Engineer: The target is an acyl-[acyl-carrier-protein] thioesterase from Eubacteriales, possibly just one domain of it.

Its sequence is: MYSFTSRIRFSEVDTHLNLTLGSVIDYFQDCSTFHSEAAGMSIARLNEKKRAWLLSSWQIVPVRLPKLGEKVTVSTWPYAFKGFFGYRNFTMTGEDGECLVYANSIWIYLDTETGRPVKVDEEQKTSFPLEEKFPMEYADRKICVPEEMEEQESFQVAKHHLDINHHVNNARYIKMAEEYLPEGFVIEEMQAEYKKAAMLHDVIVPRVAREDGRLTVALTDAGGSPYAVMVFQPKTKETRVQEYTGAKTE

The starting design is an 87-residue minibinder: MSFEEALEYIEESIKKISKSDDDDAYDLFVEVFNKVVDFVKDDEELLKKVLAFLSKKSDDDSDDSDFYDLFYDLFQYYYYFYFRYKQ

The two are predicted to dock like this:
């Protein structure tokens, strides 16, 4: 397990001073990067090996998003390697050990010269001893996209969307999708599936579906093929009132 | 092999993969994936035809649909890698 501590920053919060979900993913991605560096599997070492980990999916459960200035501990660990798949949990905890956010992620190991999946090698398995998976309800990595979606105003990928790989940063897709959350939406769970990378000047066409309070966002190319798909499940007002008063509803 | 033979190979192989345990399934999957990629190489028209086939199969609710979904996703990445990300 790898962990680091931080304080929630001014740039990481929304207008209600809550850490944004996109910023949670930034913390988790940094945590995995730091873990890989500490394990001897730095970005530079992976580039030498002609290997990369491609993020396939997120499942993120924000129990309570921390506010501006709160101290947090971000933790990550691998719990399985299966063929070319890697499986990794993340947590964000408060000063008193309160679980603020927990997550699952699924990754694909690739040869960067050929673009082909490759079996996770023994160096990876030795560098990343497996730990027990976090006790949560695990969802499939695949998201079923609704047939009926409403097209939104398109935009082009800008330089500030990009990461060190010259592709849209995976957290940016979630930040783009958060624009479509209705006012007062409190996230119970977010799932993301990454299909293909967008590059500078690519046109992104957002497509949304709203069903039973659930929001589905597909960020697509002009032809309707998704770069990424996100699903946001809401907490209900009845659920929040029940938790606040200690009473439970069905 | 012909295009039709390639589609038959994919179908037969995914049935074998679906019956295999996890370790053997992923080893066989990579073998099958590499053979299909070697067949289509840099022929963009063949790549698109294979993608269309995989897309249709992945929409099925069968037990095999999970491996067709995976094959589609990785083959789509290979297509973009070859024609978009590196070239």
């Amino acid at each position: 397990m790898y962990s680091f501590t931080s304080r929630i920053r001014f740039s990481e919060v929304d207008t209600h001073l809550n850490l944004t979900l996109g910023s949670v993913i930034d913390y988790f991605q940094d945590c995995s990067t730091f873990h890989s560096e500490a394990a001897g599997m730095s970005i530079a070492r992976l580039n030498e090996k002609k290997r990369a980990w491609l993020l396939s999916s997120w499942q993120i459960v924000p129990v309570r998003l921390p506010k501006l200035g709160e101290k947090v501990t971000v933790s990550t660990w691998p719990y399985a390697f299966k063929g070319f798949f890697g499986y990794r949990n993340f947590t964000m905890t408060g000063e008193d050990g309160e679980c603020l956010v927990y997550a699952n992620s699924i990754w694909i190991y690739l040869d960067t010269e050929t673009g082909r999946p490759v079996k996770v090698d023994e160096e990876q398995k030795t560098s990343f001893p497996l730990e027990e998976k976090f006790p949560m309800e695990y969802a499939d990595r695949k998201i079923c996209v609704p047939e009926e979606m409403e097209e939104q105003e398109s935009f082009q990928v800008a330089k500030h969307h990009l990461d060190i790989n010259h592709h849209v940063n995976n957290a940016r897709y979630i930040k783009m999708a958060e624009e479509y959350l209705p006012e007062g939406f409190v996230i119970e769970e977010m799932q993301a599936e990454y299909k293909k990378a967008a590059m500078l000047h690519d046109v992104i066409v957002p497509r949304v579906a709203r069903e039973d309070g659930r929001l589905t966002v597909a960020l697509t190319d002009a032809g309707g093929s998704p770069y990424a798909v996100m699903v946001f499940q809401p907490k209900t007002k009845e659920t929040r009132v029940q938790e606040y008063t200690g009473a439970k509803t069905e | 092999m012909s295009f039709e033979e390639a589609l038959e190979y994919i179908e037969e192989s995914i049935k074998k993969i679906s019956k295999s345990d996890d370790d053997d399934a992923y080893d066989l999957f990579v073998e099958v994936f590499n053979k299909v990629v070697d067949f289509v190489k840099d022929d963009e028209e063949l790549l698109k035809k294979v993608l269309a086939f995989l897309s249709k199969k992945s929409d099925d609710d069968s037990d095999d649909s999970d491996f067709y979904d995976l094959f589609y996703d990785l083959f789509q990445y290979y297509y973009y890698f070859y024609f978009r990300y590196k070239q």

Where does it sit?

Analyst: Its second and fourth helices lie across target strands and loops, where the nonpolar Leu54, Phe84, Phe85, Ile108 and Pro117 share the site with the basic Arg116, Arg141, Lys142 and Lys195. The structures and all effects on binding are computed, so they are presumably sensible estimates, but none is a measurement.

Engineer: What does L70I + D73R + Y78F do to the binder?

Analyst: Predicted binding is stronger, and this variant becomes the running best. On helix 4, Asp73 forms salt bridges with target Arg141 and Lys195 but sits near the target's acidic Glu193. Arg73 instead lies against target Leu54, Tyr194 and Lys195 and hydrogen-bonds to the backbone of Leu55 and Tyr194, while binder Asp66 and Asp69 take up target Arg141. Ile70 keeps leucine's contacts, and position 78 remains marginal. No single change can be given the credit.

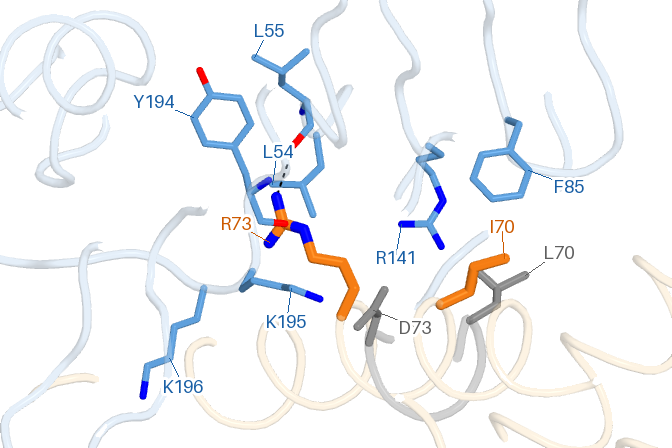
D73R and L70I near target Leu54, Phe85, Tyr194 and Lys195, with old side chains gray, new ones orange and target residues blue. Only one of the repeated predictions is pictured each time, with dashes for its possible hydrogen bonds; a bond that most other predictions lack is treated as absent in the text.

Engineer: How does F29H + D66E fare?

Analyst: Predicted binding is essentially unchanged, so neither change is kept. Histidine on helix 2 meets target Phe84 as phenylalanine does, and glutamate on helix 4 preserves the salt bridge to target Arg141. Keeping a ring and a negative charge may be enough here.

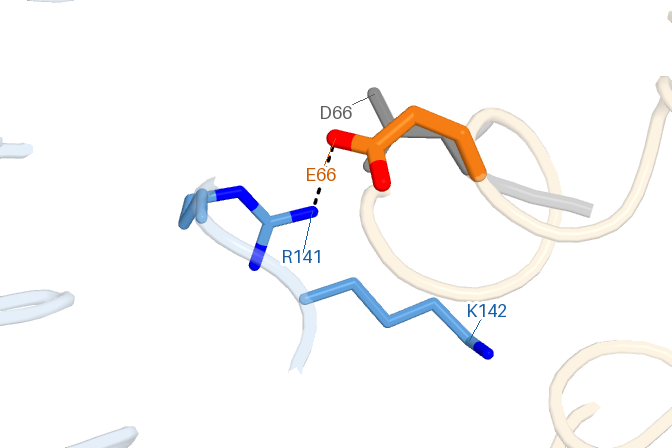
D66E beside target Arg141 and Lys142.

Engineer: And F29M + N34E?

Analyst: That is a predicted loss, and the running best stands. Met29 still touches target Phe84, and Glu34 turns a hydrogen bond with target Arg116 into a salt bridge. However, binder Val37 and Asp38 lose their contacts with that arginine, so the new pairing may simply displace existing ones.

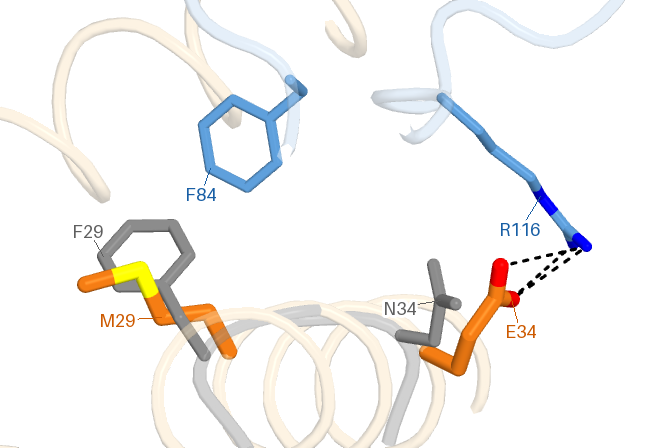
N34E and F29M with target Phe84 and Arg116.

Engineer: What about V30Q + Y72Q?

Analyst: Predicted binding is weaker, so the variant is dropped. On helix 2, Val30 rests against target Phe84, whereas Gln30 hydrogen-bonds to the backbone of target Pro117. On helix 4, Gln72 loses tyrosine's hydrogen bond to target Ser225 and finds no lasting partner. The new polar contact apparently fails to repay those losses.

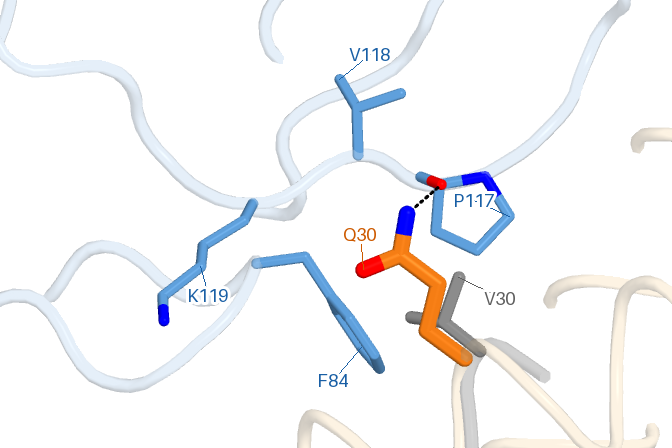
V30Q among target Phe84, Pro117, Val118 and Lys119.

Engineer: What happens with D38E + F81S?

Analyst: Predicted binding stays about level, and the running best stays too. Glu38 on helix 2 retains the salt bridge to target Arg116. Phe81 on helix 4 covers the target stretch from Thr112 to Gly115, while serine only grazes Gly115. The contacts do not explain why removing the ring is tolerated.

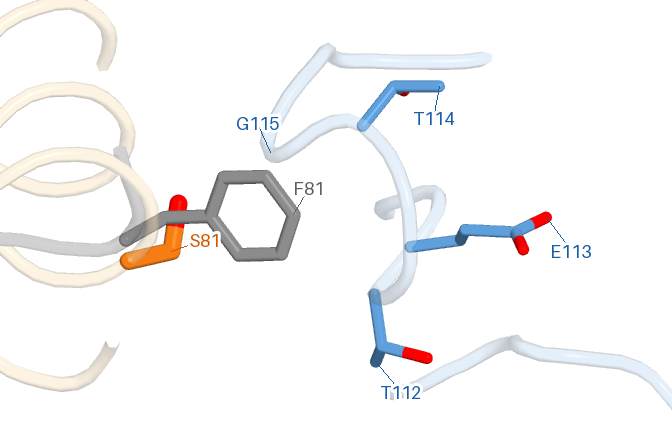
F81S next to target Thr112, Glu113, Thr114 and Gly115.

Engineer: And D38E + R73A + L74I?

Analyst: The predicted loss is large, and nothing carries forward. Glu38 again pairs with target Arg116, but Ala73 gives up arginine's backbone hydrogen bonds and nearly all its packing. Leu74 on helix 4 nestles against target Phe84, Ile108 and Pro117, while isoleucine, which branches closer to the backbone, misses Phe84. Since D38E is tolerated in the previous variant, the other changes are the likelier causes.

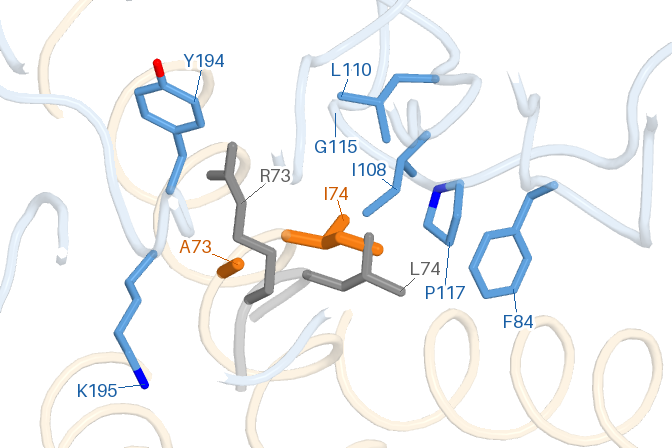
L74I and R73A with target Phe84, Ile108, Pro117, Tyr194 and Lys195.

Engineer: How about Q76N + Y80L + Y85R?

Analyst: There is no clear predicted gain or loss, so these are left behind. On helix 4, Asn76 keeps glutamine's contact with target Lys196, and Leu80 keeps tyrosine's with target Met199 while adding His167. Binder position 85, in a loop, has no stable partner either way.

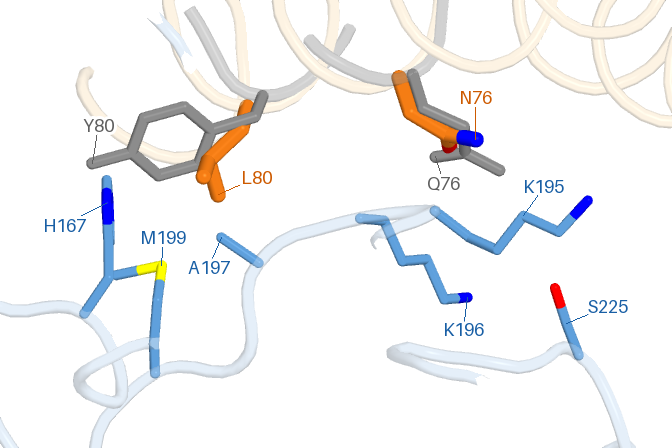
Y80L and Q76N near target His167, Lys196 and Met199.

Engineer: What does S58D + Y80N give?

Analyst: Much the same predicted binding, and the same running best. Asp58 on helix 3 keeps a backbone hydrogen bond to target Lys142 and adds salt bridges to it and Lys195. Meanwhile Asn80 loses target Met199, and binder Asp27 loses its salt bridge to target Lys119. These effects may cancel.

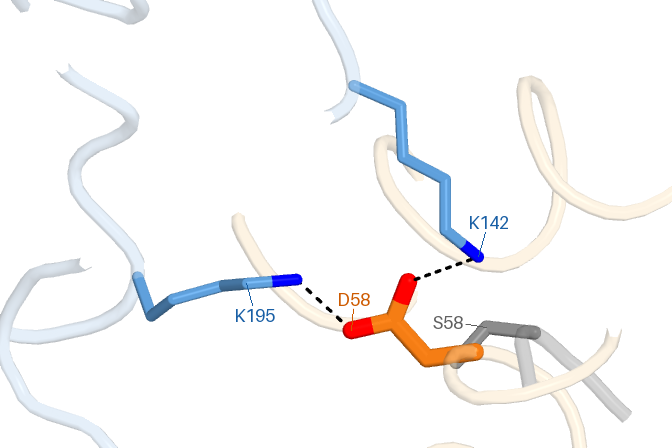
S58D with target Lys142 and Lys195.

Engineer: And K41R + Y72W?

Analyst: Predicted binding is reduced, and both are discarded. Lys41 on helix 2 only brushes target Arg116, whereas Arg41 brings its positive charge close to it. Trp72 leans on target Lys195 but lacks tyrosine's hydrogen bond to Ser225, and binder Tyr77 comes off target Leu54. Repulsion and lost contacts could both contribute.

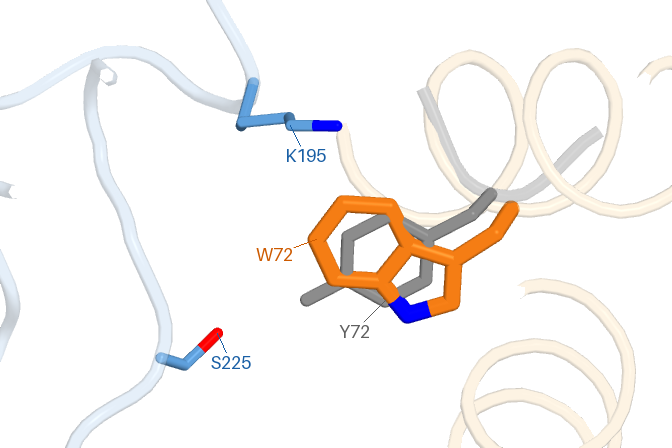
Y72W beside target Lys195 and Ser225.

Engineer: What comes of D38Y + I70F + L74I?

Analyst: Predicted binding is much weaker, so the running best holds. Tyr38 forfeits the salt bridge to target Arg116. Phe70 still meets target Phe84 and Phe85, but Ile74 again misses Phe84. Binder Arg73 also trades target Leu54 and Leu55 for Ser56 and Glu193, which suggests that reshaping its neighbours disturbs the fit of helix 4.

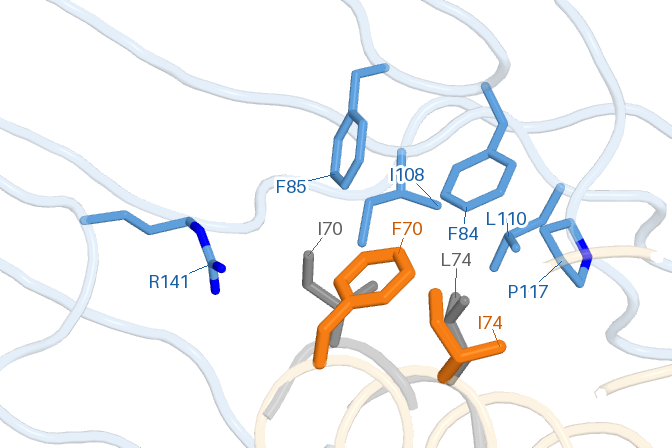
L74I and I70F with target Phe84, Phe85, Ile108 and Pro117.

Engineer: How does L74K + Q76T + F81Y compare?

Analyst: It brings a large predicted loss and is set aside. No reliable bound arrangement emerges, so the new contacts cannot be described. A plausible cause is lysine's charge in the nonpolar patch that binder Leu74 occupies, though the changes facing target Lys196 and Thr112 to Gly115 may contribute.

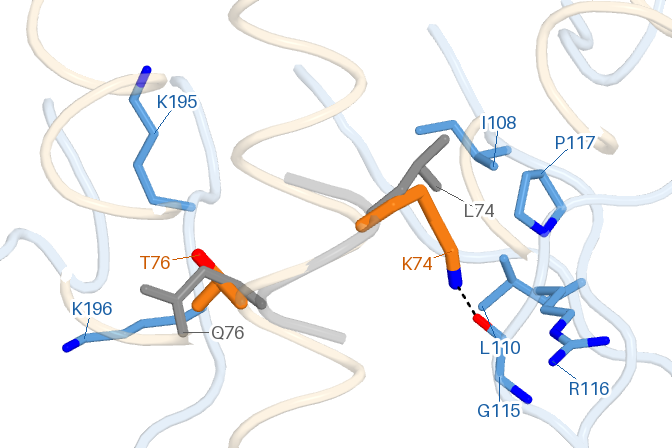
L74K and Q76T with target Ile108, Pro117 and Lys196.

Engineer: What about L74A + Y77F?

Analyst: Predicted binding is sharply reduced, and neither is adopted. Ala74 loses target Phe84 and Ile108 and scarcely reaches Pro117, probably leaving a gap. One helical turn along, Tyr77 spans target Leu54, Leu110 and Gly115, while Phe77 retains only Leu54.

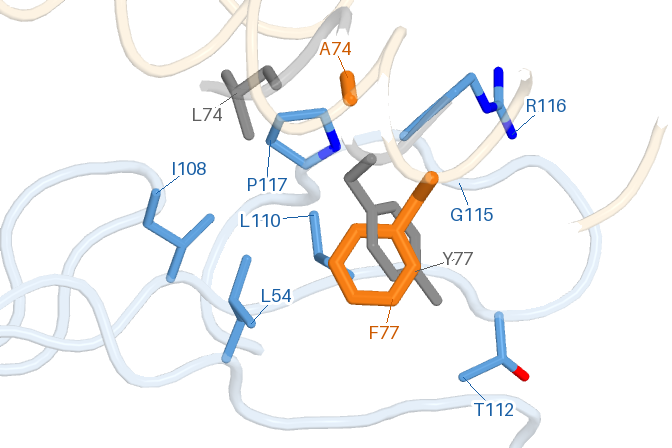
Y77F and L74A among target Leu54, Ile108, Leu110, Gly115 and Pro117.

Engineer: And R73D + Y80F + Y85L?

Analyst: Predicted binding is roughly unchanged, leaving the running best in place. Asp73 exchanges arginine's packing and hydrogen bonds for its original salt bridges to target Arg141 and Lys195. Position 80 shifts from target Met199 to Ala197, and position 85 remains without a regular partner. Arginine at 73 therefore looks replaceable, at least in this combination.

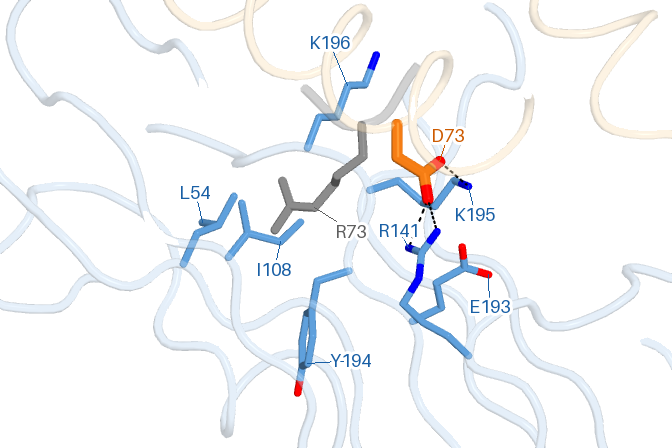
R73D near target Leu54, Arg141, Glu193 and Lys195.

Engineer: What happens with D69S + Y82N?

Analyst: Predicted binding is improved, and both changes join the running best. Asp69 on helix 4 forms salt bridges with target Arg141 and Lys195, but lies close to Glu193. Ser69 hydrogen-bonds to target Arg141 and still touches Lys142, so relief of charge repulsion is a plausible reason. Position 82 makes no lasting target contact before or after, though an indirect effect is possible.

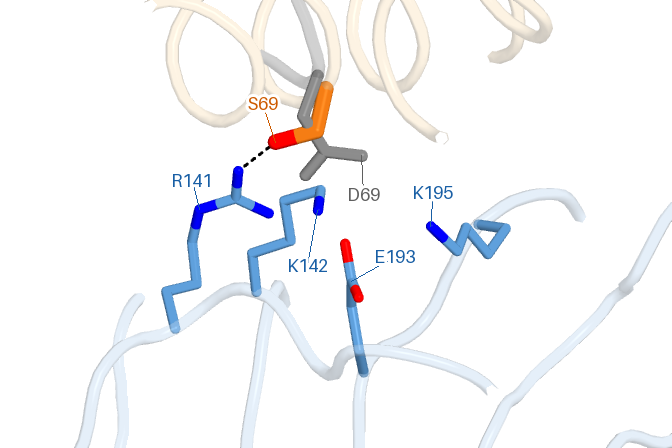
D69S with target Arg141, Lys142, Glu193 and Lys195.

Engineer: How does L74I + Y77F fare?

Analyst: Predicted binding is weaker than for the new running best, so the variant is dropped. Here Ile74 keeps target Phe84, Ile108 and Pro117, and Phe77 keeps target Leu54, Leu110 and Gly115. Binder Phe81 loses target Gly115, but otherwise the contacts explain little. Leucine's exact shape or tyrosine's hydroxyl may matter.

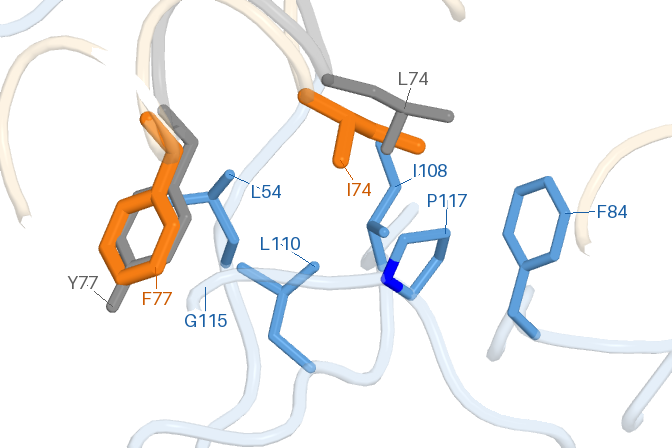
L74I and Y77F among target Leu54, Phe84, Ile108, Leu110, Gly115 and Pro117.

Engineer: Which design is best overall?

Analyst: The one carrying D69S + L70I + D73R + Y78F + Y82N, which has stronger predicted binding than the start and a confidently modelled interface.

Its sequence is: MSFEEALEYIEESIKKISKSDDDDAYDLFVEVFNKVVDFVKDDEELLKKVLAFLSKKSDDDSDDSDFYSIFYRLFQYFYYFNFRYKQ

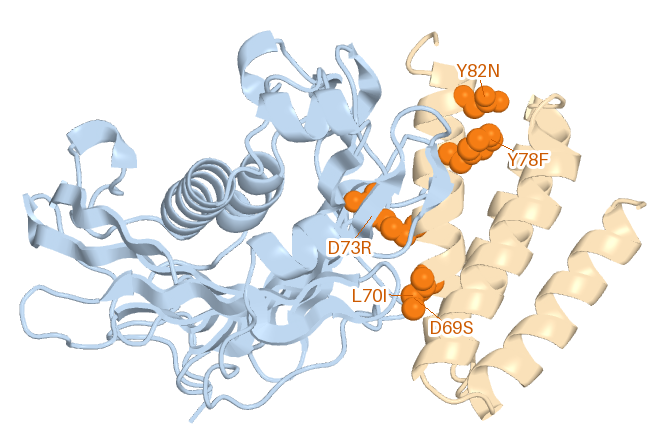
The whole final complex, with the target pale blue, the binder pale orange and side chains that differ from the start as orange spheres.

Engineer: So what does this target want from a binder?

Analyst: The predictions favor a closely fitted nonpolar centre, with binder Leu74 against target Phe84, Ile108 and Pro117. Every variant replacing that leucine has weaker predicted binding, although none changes it alone. Around it, binder Tyr26, Phe29, Val30 and Ile70 gather on target Phe84, and Tyr77 covers target Leu54 and Leu110.

Among the binder's polar contacts, they favor Asn34 and an acid at 38 facing target Arg116, Tyr72 reaching target Ser225, and probably a small neutral side chain at 69. Position 73 appears to need a side chain that engages the target, as arginine and aspartate both do. Binder positions 80, 81 and 85 look more forgiving.

The predictions argue against shrinking, charging or rebranching binder Leu74. More tentatively, they disfavor replacing binder Val30, Tyr72 or Tyr77, and adding positive charge or a competing acid beside target Arg116. An extra salt bridge brings no predicted gain in these variants when existing contacts are lost along with it.